The target is a ParB/Sulfiredoxin domain-containing protein from Chloroflexota: MKKTYIPSPEYLTSMYAKPEFKGRWVVMSKIPIDKIKVDKTLFSHQNEVNWADVKSITENFEIGAWFPIMVNPNLFLLDGQHRLAAAKKMKLKYLDVVVDNGEQPATQKDR

The starting design is a 63-residue minibinder: PRLFSLIDRLYAARTRREKRRALERLKRAYEEMKRLAEEGKVSPDFVDFSQRVIDTWQRVINR

Here is the predicted structure of the unmutated complex.
């Protein structure tokens, strides 16, 4: 039986949901991976996926640091490109995400 | 800000030594964030969030 979903631990997802953030970040659990979109203009300031690093994540999997990936409200990836690639390599079908309700792609305070 | 980019790179680093190096970079950014918060330029909530990220990774690396 292959796993299709590995949830991020609650202590990680709860970090984003604090009232102090006033809804800036919204956790959405168990999002189908095929709904997560990648736009290279949103990644223009980051390195391309390093497949040796992806292999490292899959072989040295650490549930204690399985942070949700970050996406914008339209589900475009903002952060977590290696974890997304690792999830695909592991044949997962779902990921937890954090939706950043900021207006800027890539990073939140990019003004 | 750059904190989220560092989380991905920190997890992806191949060796414990490389993870420690990446964590030290994150700690330096965190110290700068604290200084900016004292000046009112960064929310204290982001400082608290950043510290929790660092604590999480410190525990993972030290296991």

The site has a hydrophobic patch, where target Met15, Tyr16, Phe21, Trp25 and Phe67 meet the binder's third helix, and a more polar region, where target Asp53, Ser56, His82 and Arg83 meet its first helix. All structures and binding changes described here are computational predictions, not laboratory observations.

## Mutant 1: Tyr11

Changing binder tyrosine 11 to phenylalanine produces looser predicted binding than the starting design, which remains the current lead. The tyrosine rests against target Ile57, Glu62, Ala65, Trp66 and Arg83 and hydrogen bonds to the Glu62 backbone. The mutant cannot be placed reliably; perhaps a ring here needs its hydroxyl to anchor it.

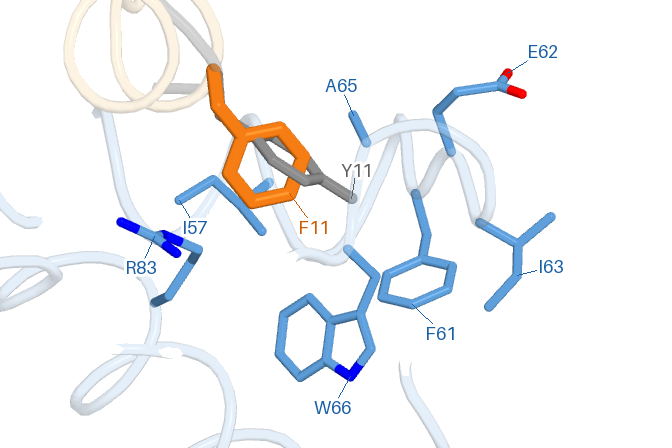
Tyrosine 11 (gray) to phenylalanine (orange), with target residues including Ile57, Glu62 and Trp66 in blue. The close-ups each come from a single predicted structure, whose polar contacts are dashed; the description keeps to bonds found in a majority of the models.

## Mutant 2: Tyr11, Ala12, Phe49

With tyrosine 11 to glutamine, alanine 12 to isoleucine and phenylalanine 49 to alanine, predicted binding strength shrinks. No dependable pose emerges. Two interface rings disappear, including the one against target Met15, Tyr16, Phe21 and Trp25, but no single mutation can be blamed.

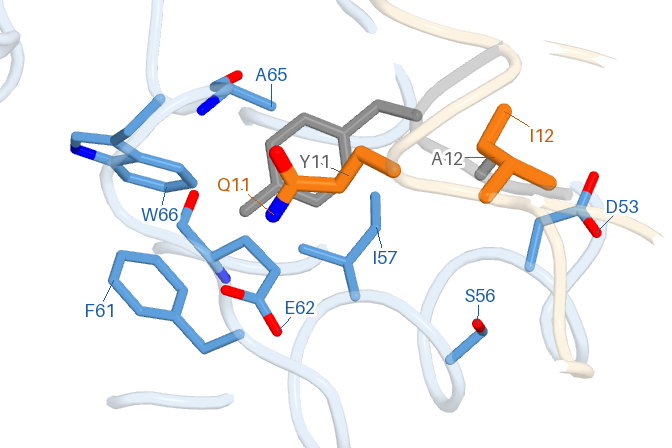
Tyrosine 11 to glutamine and alanine 12 to isoleucine, near target Asp53, Ile57 and Trp66.

## Mutant 3: Arg59

Mutate arginine 59 to isoleucine, and the binder is expected to bind about as before. Neither side chain holds a steady target contact. The pose shifts and binder Asp8 loses its salt bridge to target Arg83, with little net effect. The mutation is not kept.

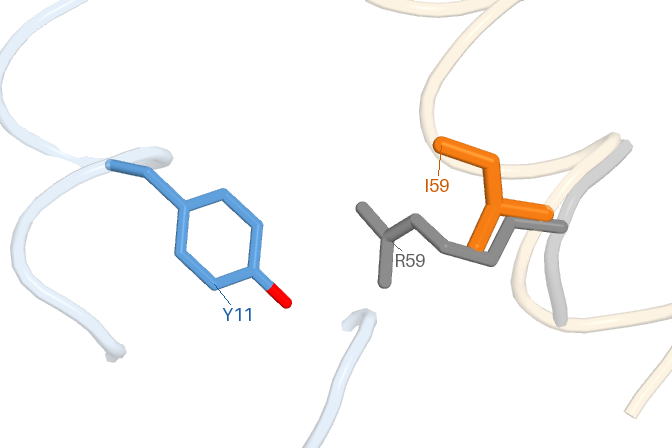
Arginine 59 to isoleucine, with target Tyr11.

## Mutant 4: Tyr11

Consider binder tyrosine 11 to asparagine. Relative to the current lead, predicted affinity is greatly raised. Asparagine gives up most of the ring's contacts and sits against target Ile57 and Phe61, forming a backbone-to-backbone hydrogen bond with Phe61. A short polar side chain plausibly lets the two main chains approach. Binder Ile7 also gains contact with target Arg83. This mutant becomes the current lead.

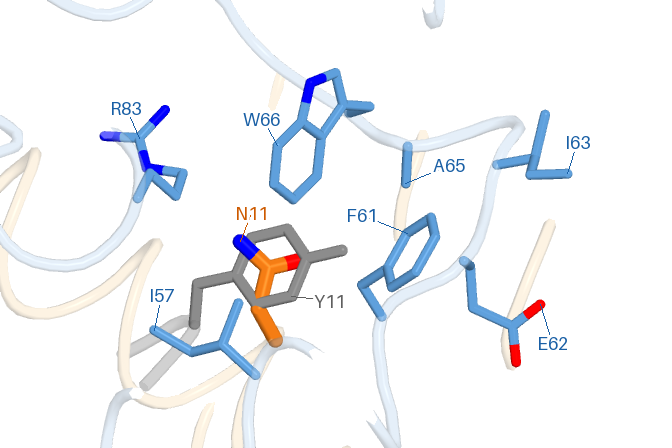
Tyrosine 11 to asparagine, near target Ile57, Phe61 and Trp66.

## Mutant 5: Asn11, Ala12, Phe46

Combining asparagine 11 to arginine, alanine 12 to arginine and phenylalanine 46 to isoleucine produces far looser predicted binding. The binder adopts a different pose, with both arginines paired to target Asp79 and binder Arg11 close to the like charge of target Arg83. Position 11 loses its bond to target Phe61, and position 46 leaves target Trp25. Any of these changes could contribute.

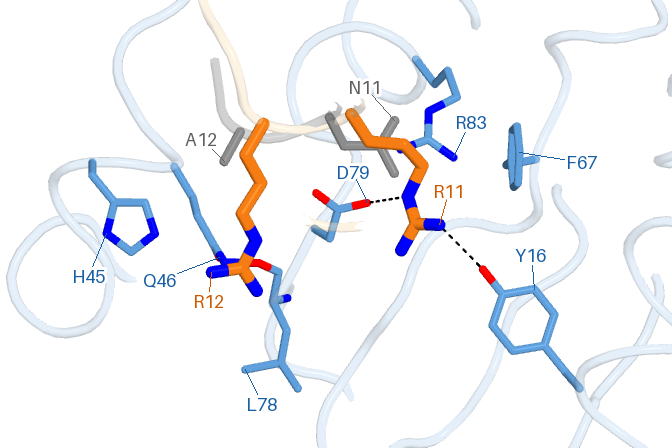
Asparagine 11 and alanine 12 to arginine, near target Asp79 and Arg83, with the old binder overlaid on the new pose.

## Mutant 6: Asp45

For the aspartate 45 to glutamate mutant, predicted binding strength grows. Aspartate contacts only target Trp25. Glutamate also lies against target Tyr16, Phe21 and Arg24 and forms a salt bridge with Arg24, so the extra methylene appears to supply both reach and packing surface. Glu45 joins Asn11 in the current lead.

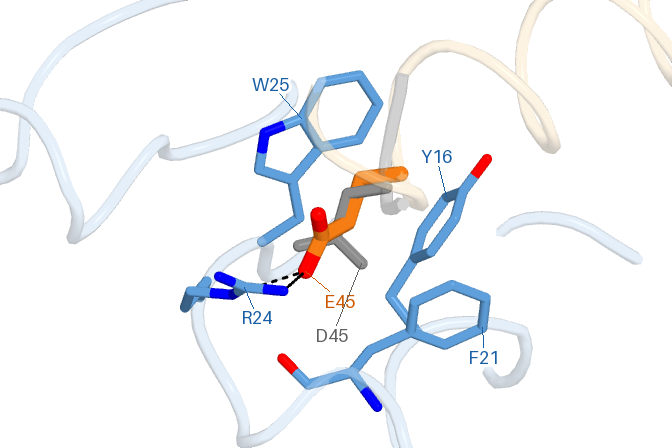
Aspartate 45 to glutamate, with target Tyr16, Phe21, Arg24 and Trp25.

## Mutant 7: Phe4

Mutate phenylalanine 4 to leucine, and the binder is predicted to bind far less readily. The ring lies against target Ile69, Met70, Asp79 and Arg83. Leucine is also hydrophobic, yet it yields no trustworthy pose, leaving no new contacts to explain the loss.

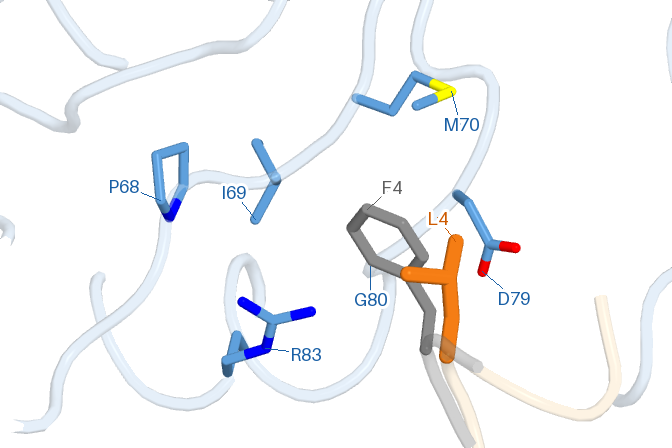
Phenylalanine 4 to leucine, overlaid on the earlier pose near target Ile69, Met70, Asp79 and Arg83.

## Mutant 8: Ala12

Consider alanine 12 to phenylalanine. Computed affinity is sharply lowered, and the binder's placement becomes uncertain. Alanine nestles against target Ser56 while its backbone hydrogen bonds to target Asn60. Such a close approach probably leaves no room for a ring.

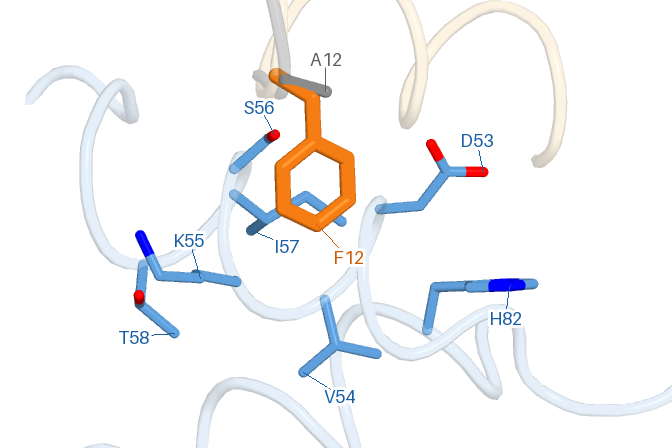
Alanine 12 to phenylalanine, overlaid on the earlier pose near target Asp53, Ser56 and Ile57.

## Mutant 9: Phe49

Changing phenylalanine 49 to leucine produces far looser predicted binding, with no reliable pose. The ring sits among target Leu12, Tyr16, Trp25, Phe67 and Pro68. A smaller, branched side chain probably cannot fill this largely aromatic pocket as well.

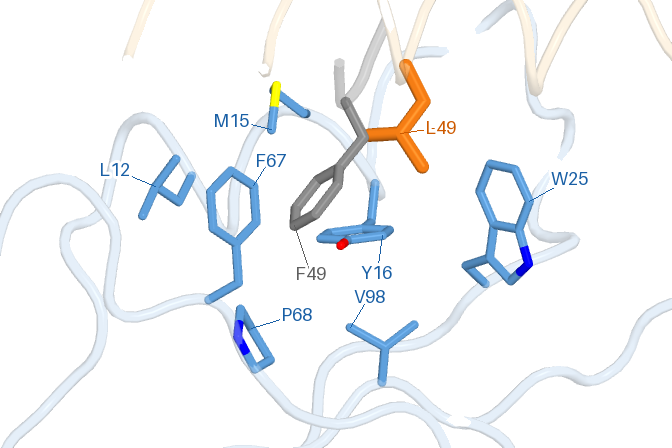
Phenylalanine 49 to leucine, among target Tyr16, Trp25, Phe67 and Pro68.

## Mutant 10: Val60

For the valine 60 to histidine mutant, modelled binding strength shrinks greatly. Valine leans on target Glu62, whereas the mutant finds no convincing pose. A larger, more polar ring may fit poorly here.

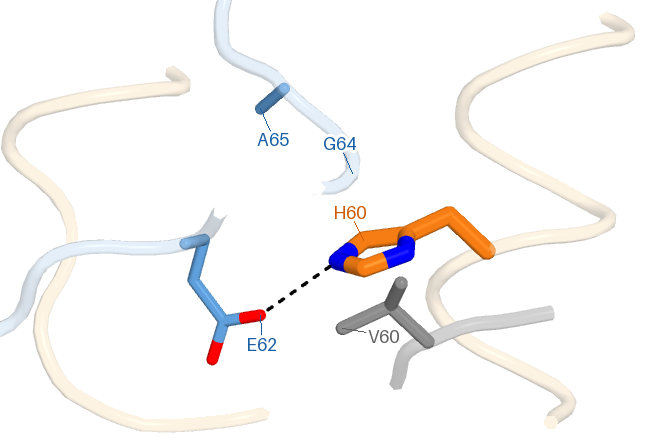
Valine 60 to histidine, with target Glu62, Gly64 and Ala65.

## Mutant 11: Val60

Mutate valine 60 to alanine, and the binder is expected to bind much less readily. The pose is again uncertain, and alanine may be too short to cover target Glu62. Losses with both a larger and a smaller residue suggest that valine's size and shape matter.

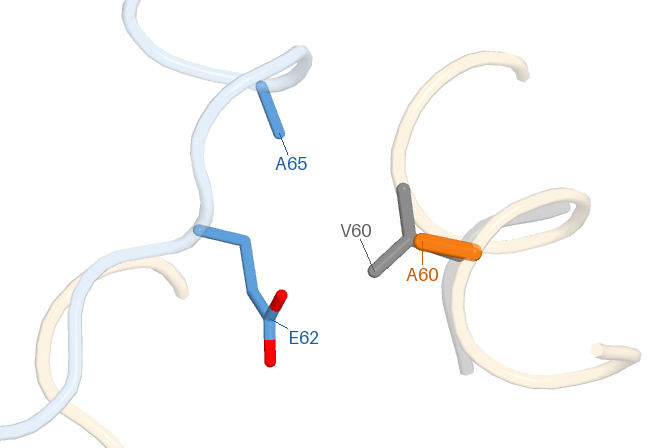
Valine 60 to alanine, overlaid on the earlier pose near target Glu62 and Ala65.

## Mutant 12: Asn11

Consider asparagine 11 to histidine. Predicted affinity is greatly lowered. Histidine touches target Ile57, Trp66 and Arg83, much as tyrosine does, and hydrogen bonds to the backbone of target Ala65, but the bond to target Phe61 disappears. That main-chain pairing seems worth more than the contacts a ring adds.

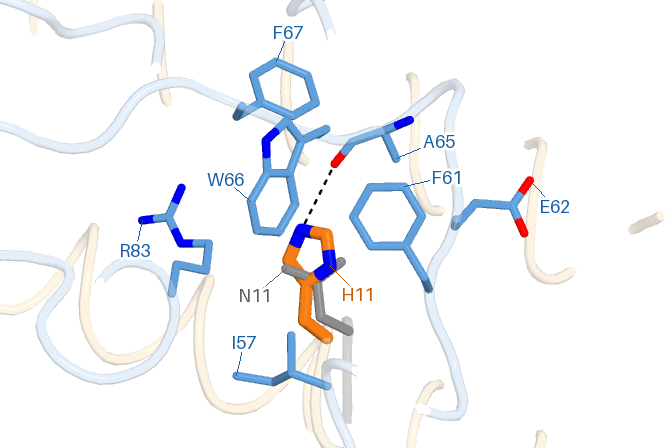
Asparagine 11 to histidine, near target Ile57, Phe61, Ala65 and Trp66.

## Mutant 13: Ile7, Glu45, Arg52

Together, isoleucine 7 to proline, glutamate 45 to lysine and arginine 52 to glutamine produce far looser predicted binding. The pose shifts: position 7 loses target Arg83, position 45 loses its salt bridge to target Arg24, and position 52 loses target Tyr11. Proline may distort the first helix and lysine may be repelled by Arg24, but the effects cannot be separated.

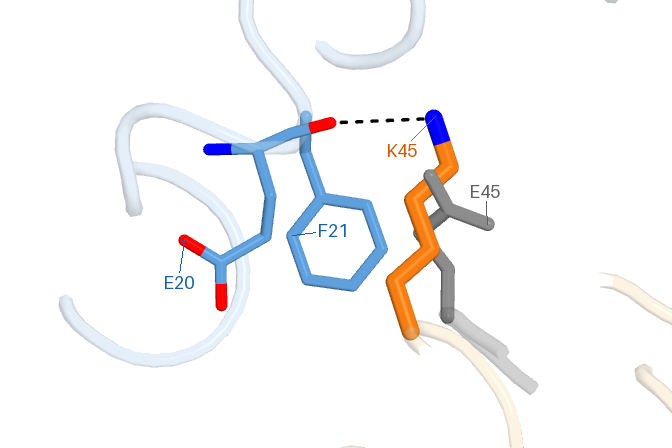
Glutamate 45 to lysine, near target Glu20 and Phe21, with the old binder overlaid on the new pose.

## Mutant 14: Arg9

For the arginine 9 to glutamine mutant, predicted binding strength persists at about the same level. The salt bridge to target Asp53 vanishes without replacement, suggesting that it contributes little, as is common where water competes for the charges. The current lead keeps Arg9.

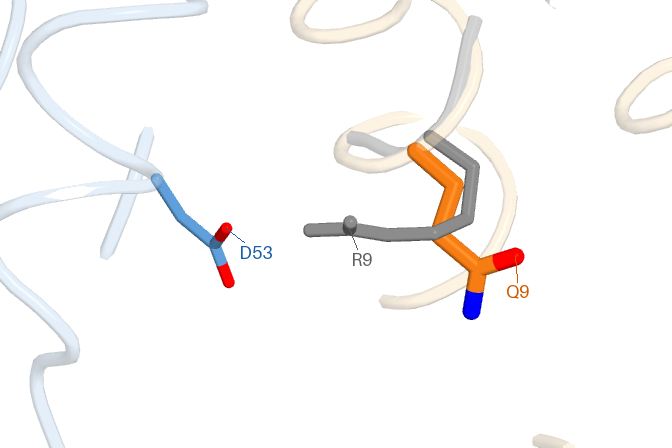
Arginine 9 to glutamine, with target Asp53.

## Mutant 15: Phe4, Ser50, Arg52

Mutate phenylalanine 4 to glycine, serine 50 to alanine and arginine 52 to alanine, and the binder is predicted to bind more readily. Gly4 only grazes target Asp79 and Arg83, and position 50 has no steady contact before or after. Ala52 retains the contacts with target Tyr11 and Met15 while removing a positive charge near target Lys18.

Reduced repulsion and alanine's preference for helices may both help, though no mutation is tested alone. The ring at position 4 is dispensable in this combination, and the contacts do not explain why leucine fares so poorly there. All three mutations enter the current lead.

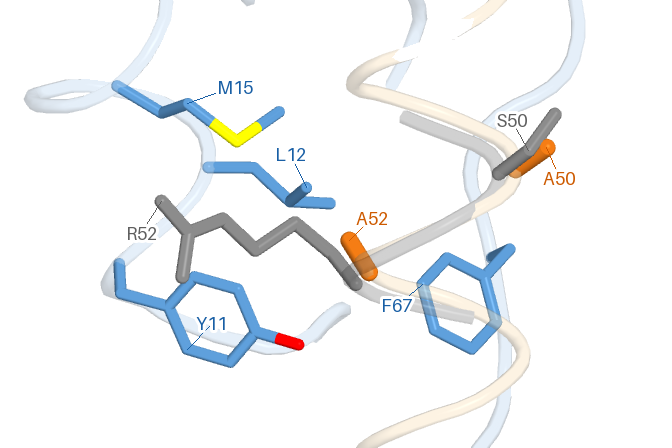
Arginine 52 and serine 50 to alanine, with target Tyr11, Leu12, Met15 and Phe67.

## Mutant 16: Asn11, Ser43, Asp48

Consider asparagine 11 to histidine, serine 43 to glutamate and aspartate 48 to serine. Computed affinity is greatly lowered. Position 43 still has no steady contact, and position 48 still touches target Met15 and Phe21. Histidine again loses the bond to target Phe61 and, given its effect alone, is the likeliest cause.

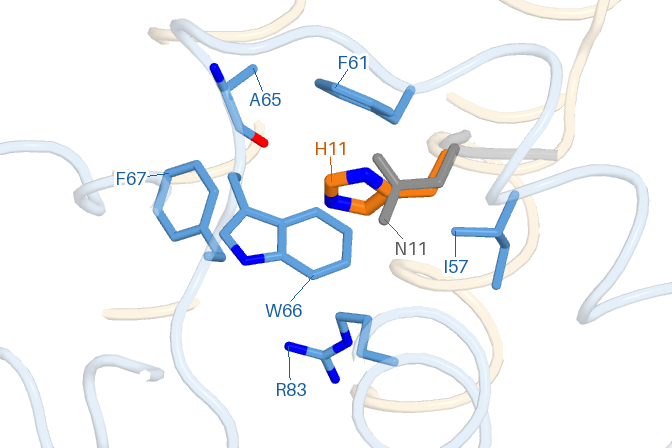
Asparagine 11 to histidine, near target Ile57, Phe61 and Trp66.

## Mutant 17: Arg2

Changing arginine 2 to lysine produces roughly equivalent predicted binding. Arginine rests on target His45 and hydrogen bonds to it, while lysine merely brushes it, so this contact appears to matter little. The current lead is unchanged.

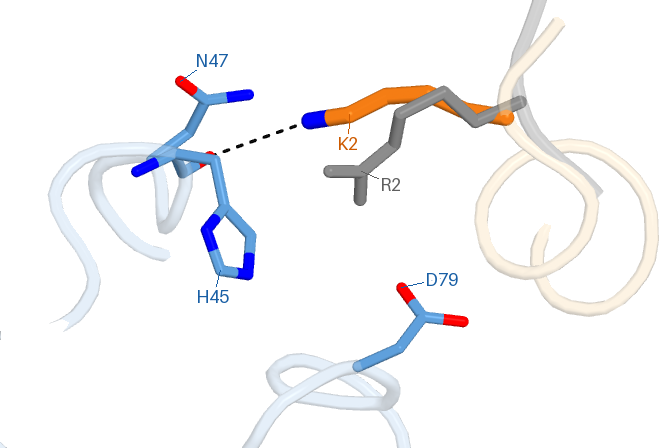
Arginine 2 to lysine, with target His45, Asn47 and Asp79.

## Mutant 18: Glu45, Phe49, Arg59

With glutamate 45 to glutamine, phenylalanine 49 to aspartate and arginine 59 to leucine, predicted binding strength shrinks greatly, and no credible pose remains. Arg59 only skims target Tyr11. Losing the salt bridge to target Arg24 and putting a charge in the aromatic pocket are more plausible causes, though neither is isolated.

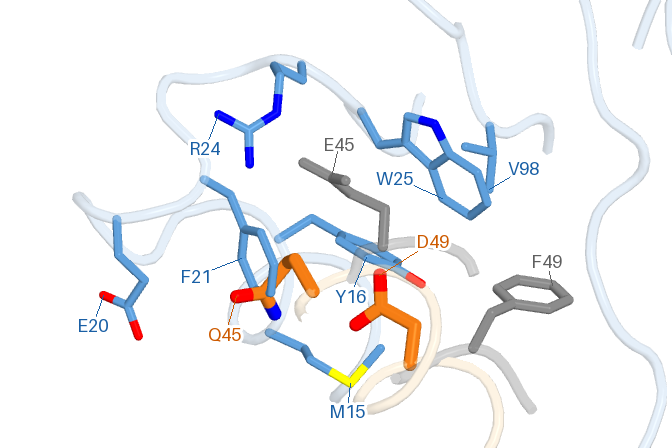
Phenylalanine 49 to aspartate and glutamate 45 to glutamine, overlaid on the earlier pose near target Tyr16, Arg24 and Trp25.

## The final design and what the target favors

The best design is mutant 15, which carries Gly4, Asn11, Glu45, Ala50 and Ala52. Its interface is modelled with confidence, and its predicted binding is far better than that of the starting design.

Its sequence is: PRLGSLIDRLNAARTRREKRRALERLKRAYEEMKRLAEEGKVSPEFVDFAQAVIDTWQRVINR

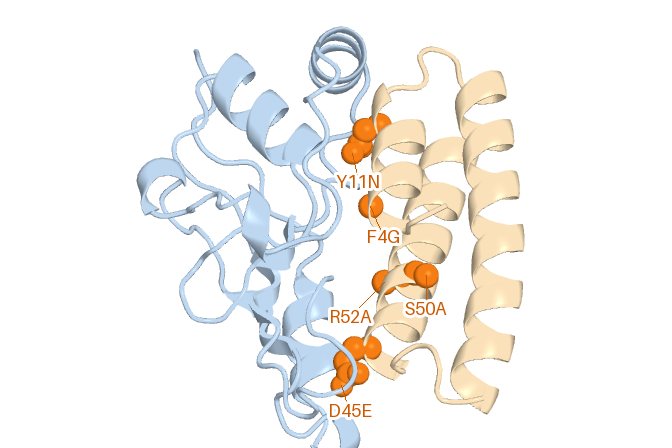
The final complex, with the target pale blue, the binder pale orange and side chains that differ from the start as orange spheres.

On the binder's first helix, the predictions favor compact residues: asparagine at 11 and alanine at 12, whose backbones hydrogen bond to target Phe61 and Asn60, respectively. On the third helix, they favor glutamate at 45 to reach target Arg24, phenylalanine at 49 among target Tyr16, Trp25 and Phe67, and valine at 60 against target Glu62. Small residues at binder positions 4, 50 and 52 are favored as a set, while the arginines at 2, 9 and 59 each tolerate a substitution.

The predictions argue against bulky residues at binder positions 11 and 12, a smaller side chain at 49, histidine or alanine at 60, and leucine at 4. On the weaker evidence of combined mutations, they also discourage proline in the first helix and removing the negative charge at 45.